# Editing a nanobody against Shewanella CheY

A phenylalanine on a surface loop is the landmark of this site on the chemotaxis protein CheY from Shewanella. A second phenylalanine follows it, and helices bearing charged residues lie nearby. Every structure here is a model, and each gain, loss or tie is a computed estimate with no measurement behind it.

Target sequence: MRILIADDDKVSRNINRDILSLSGSVDAVVNGAEAVQIFKTALHENDPYELICLDISMPFFDGMYALEEIRSLERAKMISPEKSVKIVMVTSSSDRRDILNVRGKCNGYLLKPLSTGSMEKLLNRFKELKH

Starting nanobody: QVQLQESGGGLVQAGGSLRLSCAASGRTSNIIVIGWFRQAPGKEREFVAAIYLSLGVTNYADSVKGRFTISRDNAKNTVYLQMNSLKPEDTAVYYCAARVLYADGDVEIYWGQGTQVTVSS

Co-folded model of the target and the binder:
């Protein structure tokens, strides 16, 4: 599984990288603009990411910016919902407004700090949906 | 290690225009993003606009889309915010900010001193 994470906090980014490395190869970036760029490159190379974890709160180019841009790119390339990348939003708060803003656009929502348990539970849900 | 110098603030009537400048100096090679935040009296600081320097990709707050334009000069060390169709609600101290990525993976924000923009009705 090819996995991308975007998180501007070094400690959180390293923890999330370690957890997700149990499930695949992990690339990490520090903002939403880099996340969009590397997603585009992977798509052009025919080696697309299967999972993207976006921290919501990043300055300048946040997780919501990246979510909107990635989904827009998929629509422009006529990628079907079944073939679209799984996007999980990650946050340090359970702010209801953030959750409502991303509903219907992403595939999951997790609170920091991530754990192997919370990630495994989410990934199992994705496997069940494919079957 | 990065210094930011804002200029271009002032008083303007509603419907008018201003252009803010942010000059970056010091160790500028590690700057990945330059942008603008603003803070009105009694309010939290809010995002306005940003440019990702290597790609020229921009982002804007919804409240300023279509009215404000962020750009940079050829030297890559100066960023501009063109503010058109100004409203009294745009009255704030405008801060330039730079995001720096270090080789060890740390990311820092550097802030300018702020420049006052006042839009009279």
């Amino acid at each position: 599984m090819r996995i991308l994470i975007a998180d501007d906090d070094k400690v959180s980014r390293n923890i999330n990288r370690d957890i997700l490395s149990l499930s695949g190869s992990v690339d990490a970036v520090v903002n939403g603009a880099e996340a969009v760029q590397i997603f585009k490159t992977a798509l052009h190379e025919n080696d697309p990411y299967e999972l993207i974890c976006l921290d919501i709160s990043m300055p300048f180019f946040d997780g919501m910016y990246a979510l909107e841009e990635i989904r827009s790119l998929e629509r422009a390339k006529m990628i079907s919902p079944e073939k679209s990348v799984k996007i999980v939003m990650v946050t340090s708060s359970s702010d209801r407004r953030d959750i409502l803003n991303v509903r219907g656009k992403c595939n999951g929502y997790l609170l920091k700090p991530l754990s192997t348990g919370s990630m495994e539970k989410l990934l199992n849900r994705f496997k069940e949906l494919k079957h | 290690q990065v210094q930011l110098q804002e200029s271009g603030g002032g008083l303007v009537q509603a419907g008018g225009s201003l252009r803010l400048s942010c000059a970056a100096s010091g160790r500028t090679s590690n700057i990945i993003v330059i942008g603008w935040f603003r803070q009105a009296p009694g309010k939290e600081r809010e995002f306005v606009a940003a440019i990702y320097l290597s790609l020229g990709v921009t982002n804007y707050a919804d409240s300023v889309k279509g009215r404000f334009t962020i750009s940079r000069d050829n030297a890559k060390n100066t960023v501009y915010l063109q503010m058109n169709s100004l409203k009294p609600e745009d009255t704030a101290v405008y801060y330039c900010a730079a995001r720096v990525l270090y080789a060890d993976g740390d990311v820092e924000i550097y802030w300018g001193q702020g420049t006052q923009v006042t839009v009279s009705s």

Numbering runs sequentially along each chain, without an antibody scheme. The landmark is target F60, which the nanobody surrounds with V33, F37, F47, A50, A97 and R99. CDR2 covers target F61 and the helix carrying A33, E34 and Q37, while CDR3 reaches target D8, K10, R13, V30 and P59.

Each variant is compared with the reference, meaning the best design so far.

## 1. D to G at position 106

This CDR3 edit is predicted to be very harmful. Binder D106 only grazes target K10, yet with glycine the complex has no reliable pose. So small a contact hardly explains the loss. The aspartate may help shape the loop, or its negative charge may suit the nearby lysine. The starting design remains the reference.

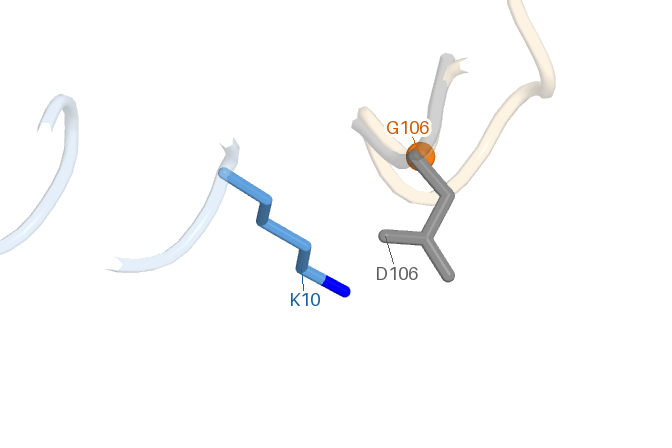
D to G at position 106 near target K10, with the old side chain in gray, the new residue in orange and the target in blue. The close-ups each come from a single predicted structure, whose polar contacts are dashed; the text follows the consensus of the predictions, so the two can differ.

## 2. D to V at position 106

Valine at the same position is predicted to weaken binding severely. The marginal contact with target K10 again gives way to an uncertain placement of the nanobody. Valine is far less flexible than glycine, so extra backbone freedom cannot explain both results. Both do remove the carboxylate, and this edit is also dropped.

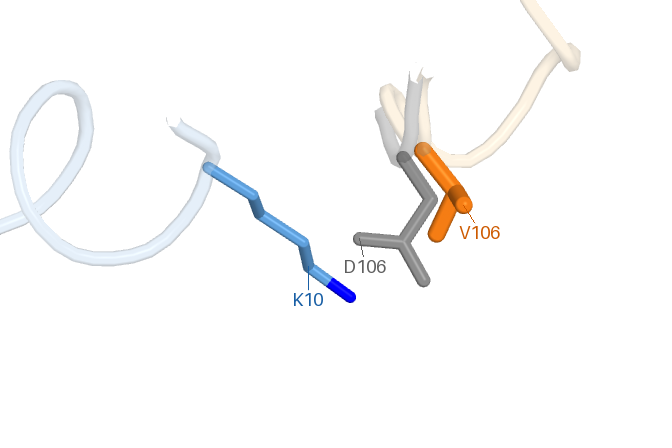
D to V at position 106 beside target K10, with the variant laid onto the earlier design's pose.

## 3. A to V at position 97

This CDR3 edit is predicted to be strongly harmful. Binder A97 lies against target F60, whereas the valine variant finds no convincing pose. Two more methyl groups might seem to offer better hydrophobic contact, but the ring probably already fills the available space. Alanine stays.

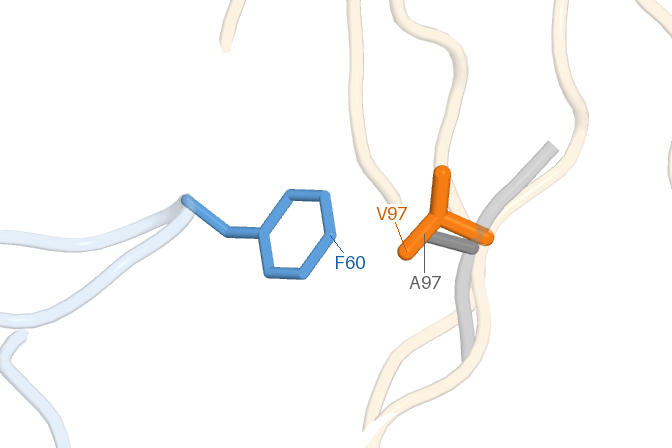
A to V at position 97, shown with target F60.

## 4. L to Y at position 55

Tyrosine at this CDR2 position is predicted to weaken binding. Binder L55 rests against target Q37. In the variant the nanobody adopts a different pose, where Y55 hydrogen-bonds to target R97, outside the original site. That bond belongs to a less favorable arrangement, so it cannot be read as an addition to the old interface. Leucine is retained.

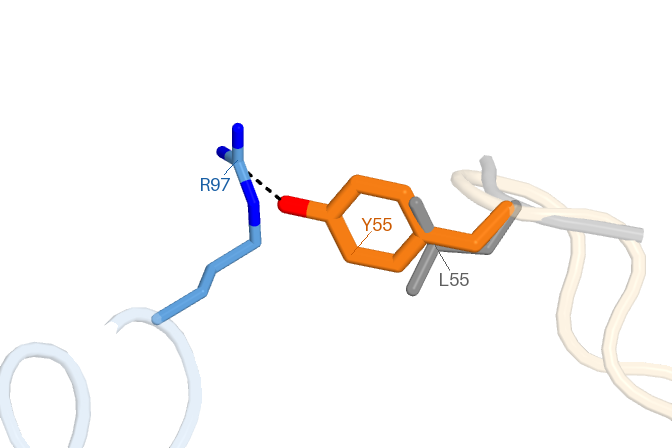
L to Y at position 55 with target R97, the old binder laid onto the new pose.

## 5. G to S at position 105

This CDR3 edit is predicted to be harmless, with no clear gain. Binder G105 hydrogen-bonds to target R13 through its backbone, and serine does the same, as that bond needs no particular side chain. Elsewhere, binder V57 picks up target F61, while L101 leaves target V30 and D104 loses its backbone bond to target K10. These shifts apparently balance out, and the reference keeps glycine.

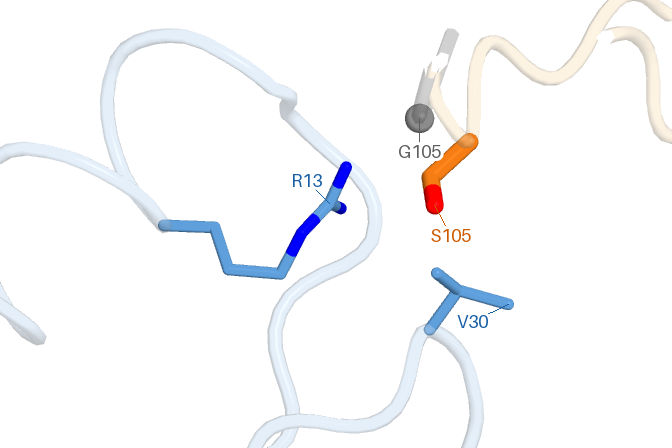
G to S at position 105, shown with target R13 and V30.

## 6. D to W at position 106

Tryptophan here is predicted to be very harmful. In place of the aspartate's faint contact with target K10, there is no dependable pose to inspect. Tiny, branched and large aromatic replacements have now all fared badly, which suggests that the aspartate's charge or hydrogen bonding matters more than its size. D106 stays.

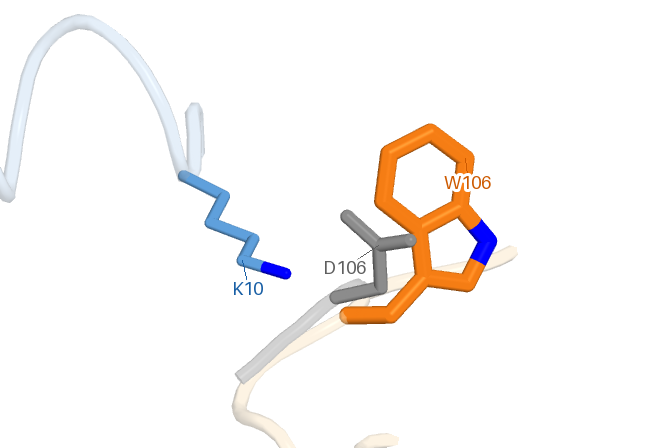
D to W at position 106 near target K10, with the variant laid onto the earlier design's pose.

## 7. L to I at position 101

This CDR3 swap is predicted to leave binding about the same. Leucine and isoleucine both lean on target V30. They have the same volume and differ in where they branch, a distinction this contact seems not to notice. The edit is not carried forward.

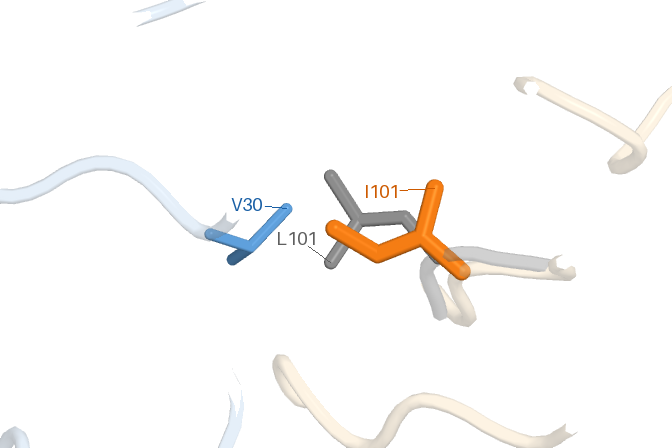
L to I at position 101 beside target V30.

## 8. Y to I at position 52

Isoleucine at this CDR2 position is predicted to be harmful. Binder Y52 lies against target A33, E34 and F61, and hydrogen-bonds to E34. With isoleucine, the model cannot place the nanobody with confidence. The lost hydrogen bond is one possible cause and an awkward branched shape is another, but this variant cannot separate them. The reference is unchanged.

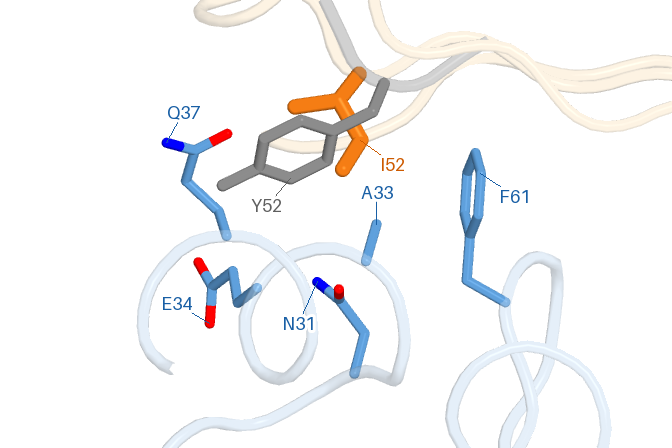
Y to I at position 52, shown with target N31, A33, E34, Q37 and F61.

## 9. Y to R at position 52

Arginine is predicted to weaken binding greatly. It could in principle replace the tyrosine's hydrogen bond to target E34 with a salt bridge, but no trustworthy pose emerges. A long, charged side chain may be hard to accommodate between target A33 and F61. The edit is discarded.

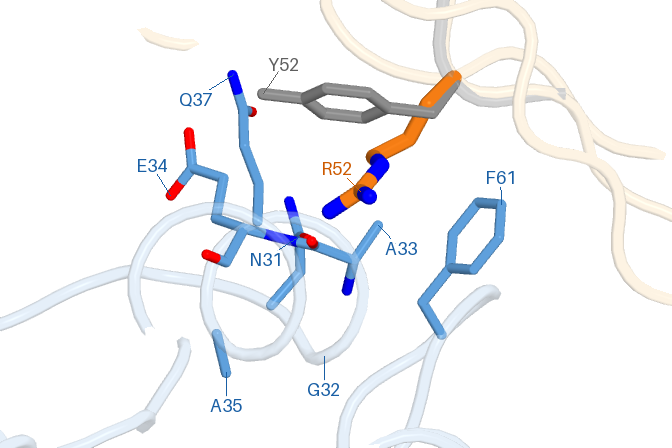
Y to R at position 52 among target N31, G32, A33, E34, A35, Q37 and F61, with the variant laid onto the earlier design's pose.

## 10. Y to A at position 52

Alanine is predicted to strengthen binding. Binder A52 still touches target F61 but gives up the tyrosine's contacts with A33 and E34, including the hydrogen bond. Binder L55 now settles against those same two residues.

The hydrogen bond is therefore dispensable in the model, and fit better explains this position. A flat tyrosine can apparently be accommodated where isoleucine and arginine cannot, while a methyl group may let CDR2 sit more comfortably against the helix. This variant becomes the reference.

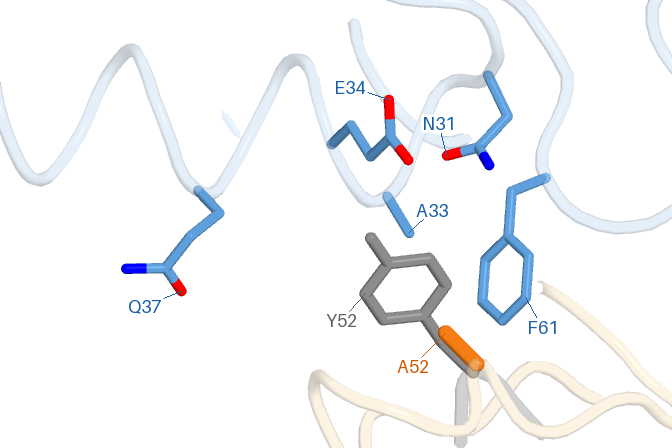
Y to A at position 52, shown with target N31, A33, E34, Q37 and F61.

## 11. V to W at position 33

This CDR1 edit is predicted to be highly harmful. Binder V33 touches both target F60 and F61, and tryptophan leaves the complex without a credible pose. Aromatic rings often pair well, but an indole here probably occupies space the target's own rings need. Valine is kept.

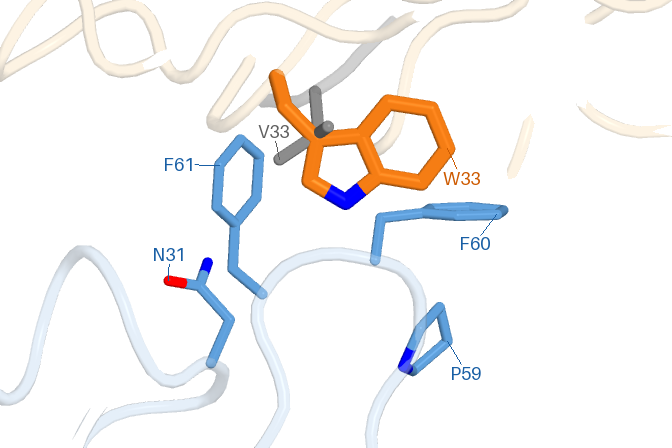
V to W at position 33, shown with target N31, P59, F60 and F61.

## 12. N to Y at position 59

Tyrosine at this CDR2 position is predicted to weaken binding. Binder N59 hydrogen-bonds to the backbone of target F60 and touches F61 and Y65. Tyrosine contacts all three aromatics but lacks that bond. Binder I109 also gains contact with target P59, and L55 loses target E34. The likely lesson is that extra ring contact does not repay the loss of a well-placed backbone hydrogen bond. Asparagine stays.

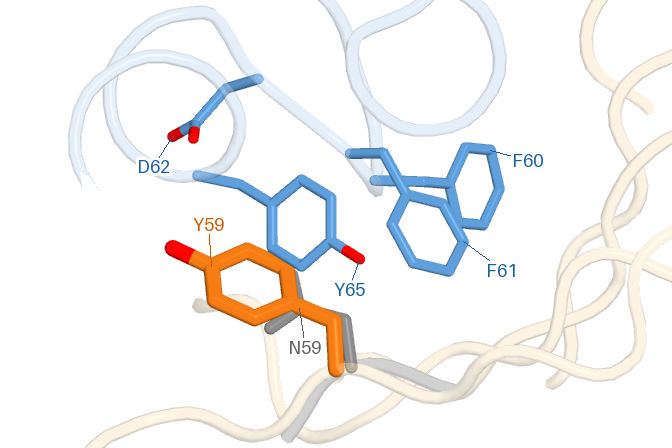
N to Y at position 59, shown with target F60, F61, D62 and Y65.

## 13. G to F at position 35

This edit at the end of CDR1 is predicted to be very harmful. Binder G35 just brushes target F60, and the phenylalanine variant has no reliable pose. Glycine's contribution is probably the room it leaves, which a new ring would take from F60. The reference keeps G35.

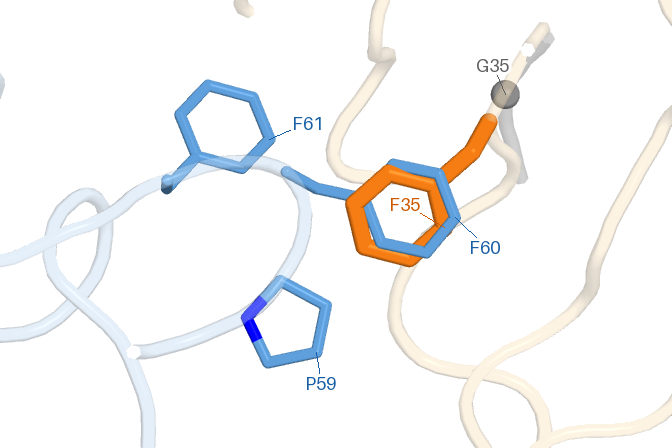
G to F at position 35 near target P59, F60 and F61, with the variant laid onto the earlier design's pose.

## 14. I to T at position 109

This CDR3 edit is predicted to be helpful. In the current reference, binder I109 touches target F60, whereas threonine makes no consistent contact with the target. The contacts do not explain the gain, though a smaller, more polar side chain might ease crowding at the pocket's edge. T109 joins A52 in the new reference.

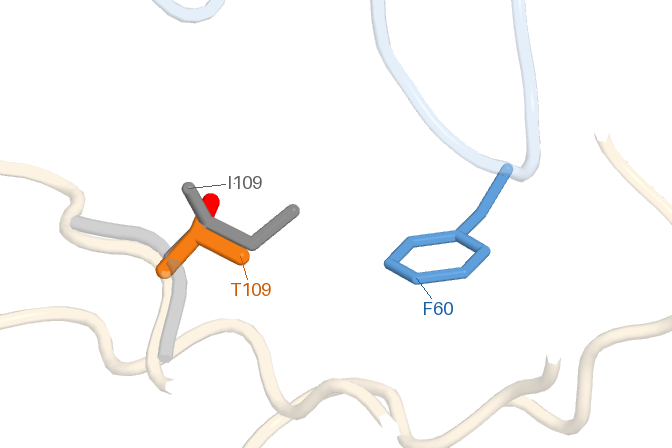
I to T at position 109 beside target F60.

## 15. R to Q at position 99

Glutamine at this CDR3 position is predicted to strengthen binding. Binder R99 forms a salt bridge with target D8 and lies against P59 and F60. Q99 keeps only the F60 contact and adds a hydrogen bond to target N31, while binder T109 comes into contact with F60.

Salt bridges carry a cost when their charges are shielded from water, so a shorter, neutral amide may suit this spot beside the ring better. The edit is carried forward.

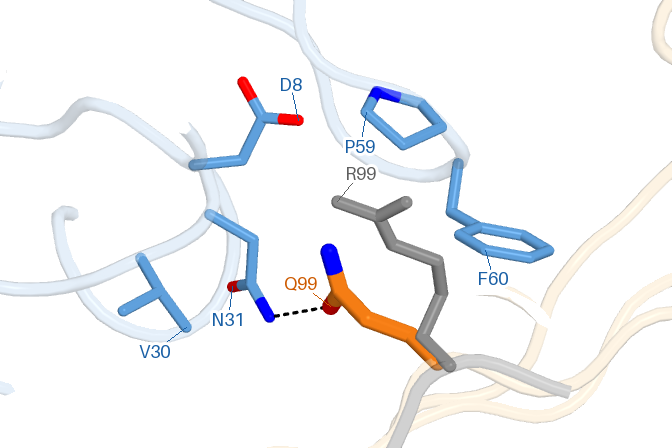
R to Q at position 99, shown with target D8, V30, N31, P59 and F60.

## 16. L to R at position 101

Arginine here is predicted to be harmless, without improving binding. The leucine's contact with target V30 is exchanged for a salt bridge to target E34. Binder D106 gains contact with target K10, while D104 loses its backbone bond to that lysine. Together with the isoleucine result, this suggests a tolerant position with more than one possible partner. The reference keeps leucine.

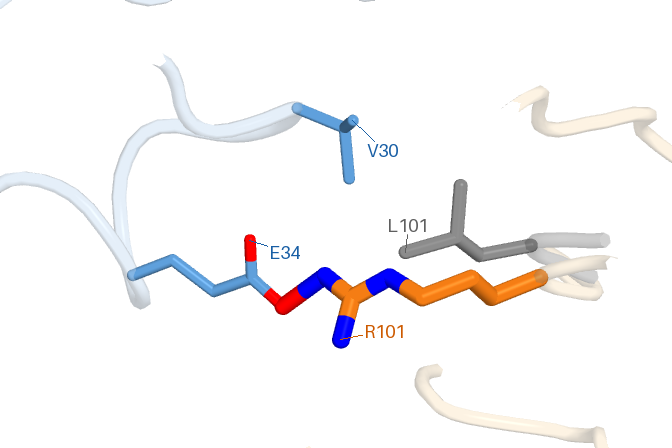
L to R at position 101, shown with target V30 and E34.

## The resulting design

The best design is variant 15, which carries Y to A at position 52, I to T at position 109 and R to Q at position 99. It is predicted to bind far better than the start, and its modelled interface is confident.

Final nanobody: QVQLQESGGGLVQAGGSLRLSCAASGRTSNIIVIGWFRQAPGKEREFVAAIALSLGVTNYADSVKGRFTISRDNAKNTVYLQMNSLKPEDTAVYYCAAQVLYADGDVETYWGQGTQVTVSS

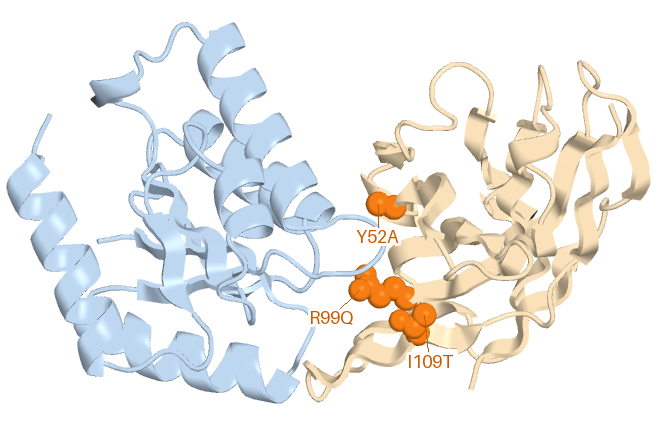
The whole final complex, with the target in pale blue, the binder in pale orange and the side chains that differ from the start as orange spheres.

## What this target wants from a binder

The predictions favor a hydrophobic pocket with room for target F60 and F61. Binder F37 and F47 supply aromatic walls for F60, and the compact V33, G35, A50 and A97 leave it space. Enlarging position 33, 35 or 97 is predicted to be very costly. A52 and V57 meet target F61, while L55 covers target A33 and Q37. Position 52 does best with alanine and poorly with isoleucine or arginine, and tyrosine is disfavored at 55.

Around the pocket, the models prefer modest polar side chains: N59 bonding to the target F60 backbone, Q99 bonding to target N31, and threonine at 109. Farther along CDR3, D104 pairs with target K10, the backbone at 105 meets target R13, and L101 and V107 rest on target V30. Positions 101 and 105 tolerate the changes tried, but D106 is best kept despite its slight contact.

Overall, the predictions favor making room for the target's rings and placing hydrogen bonds around them, while avoiding added bulk in the pocket.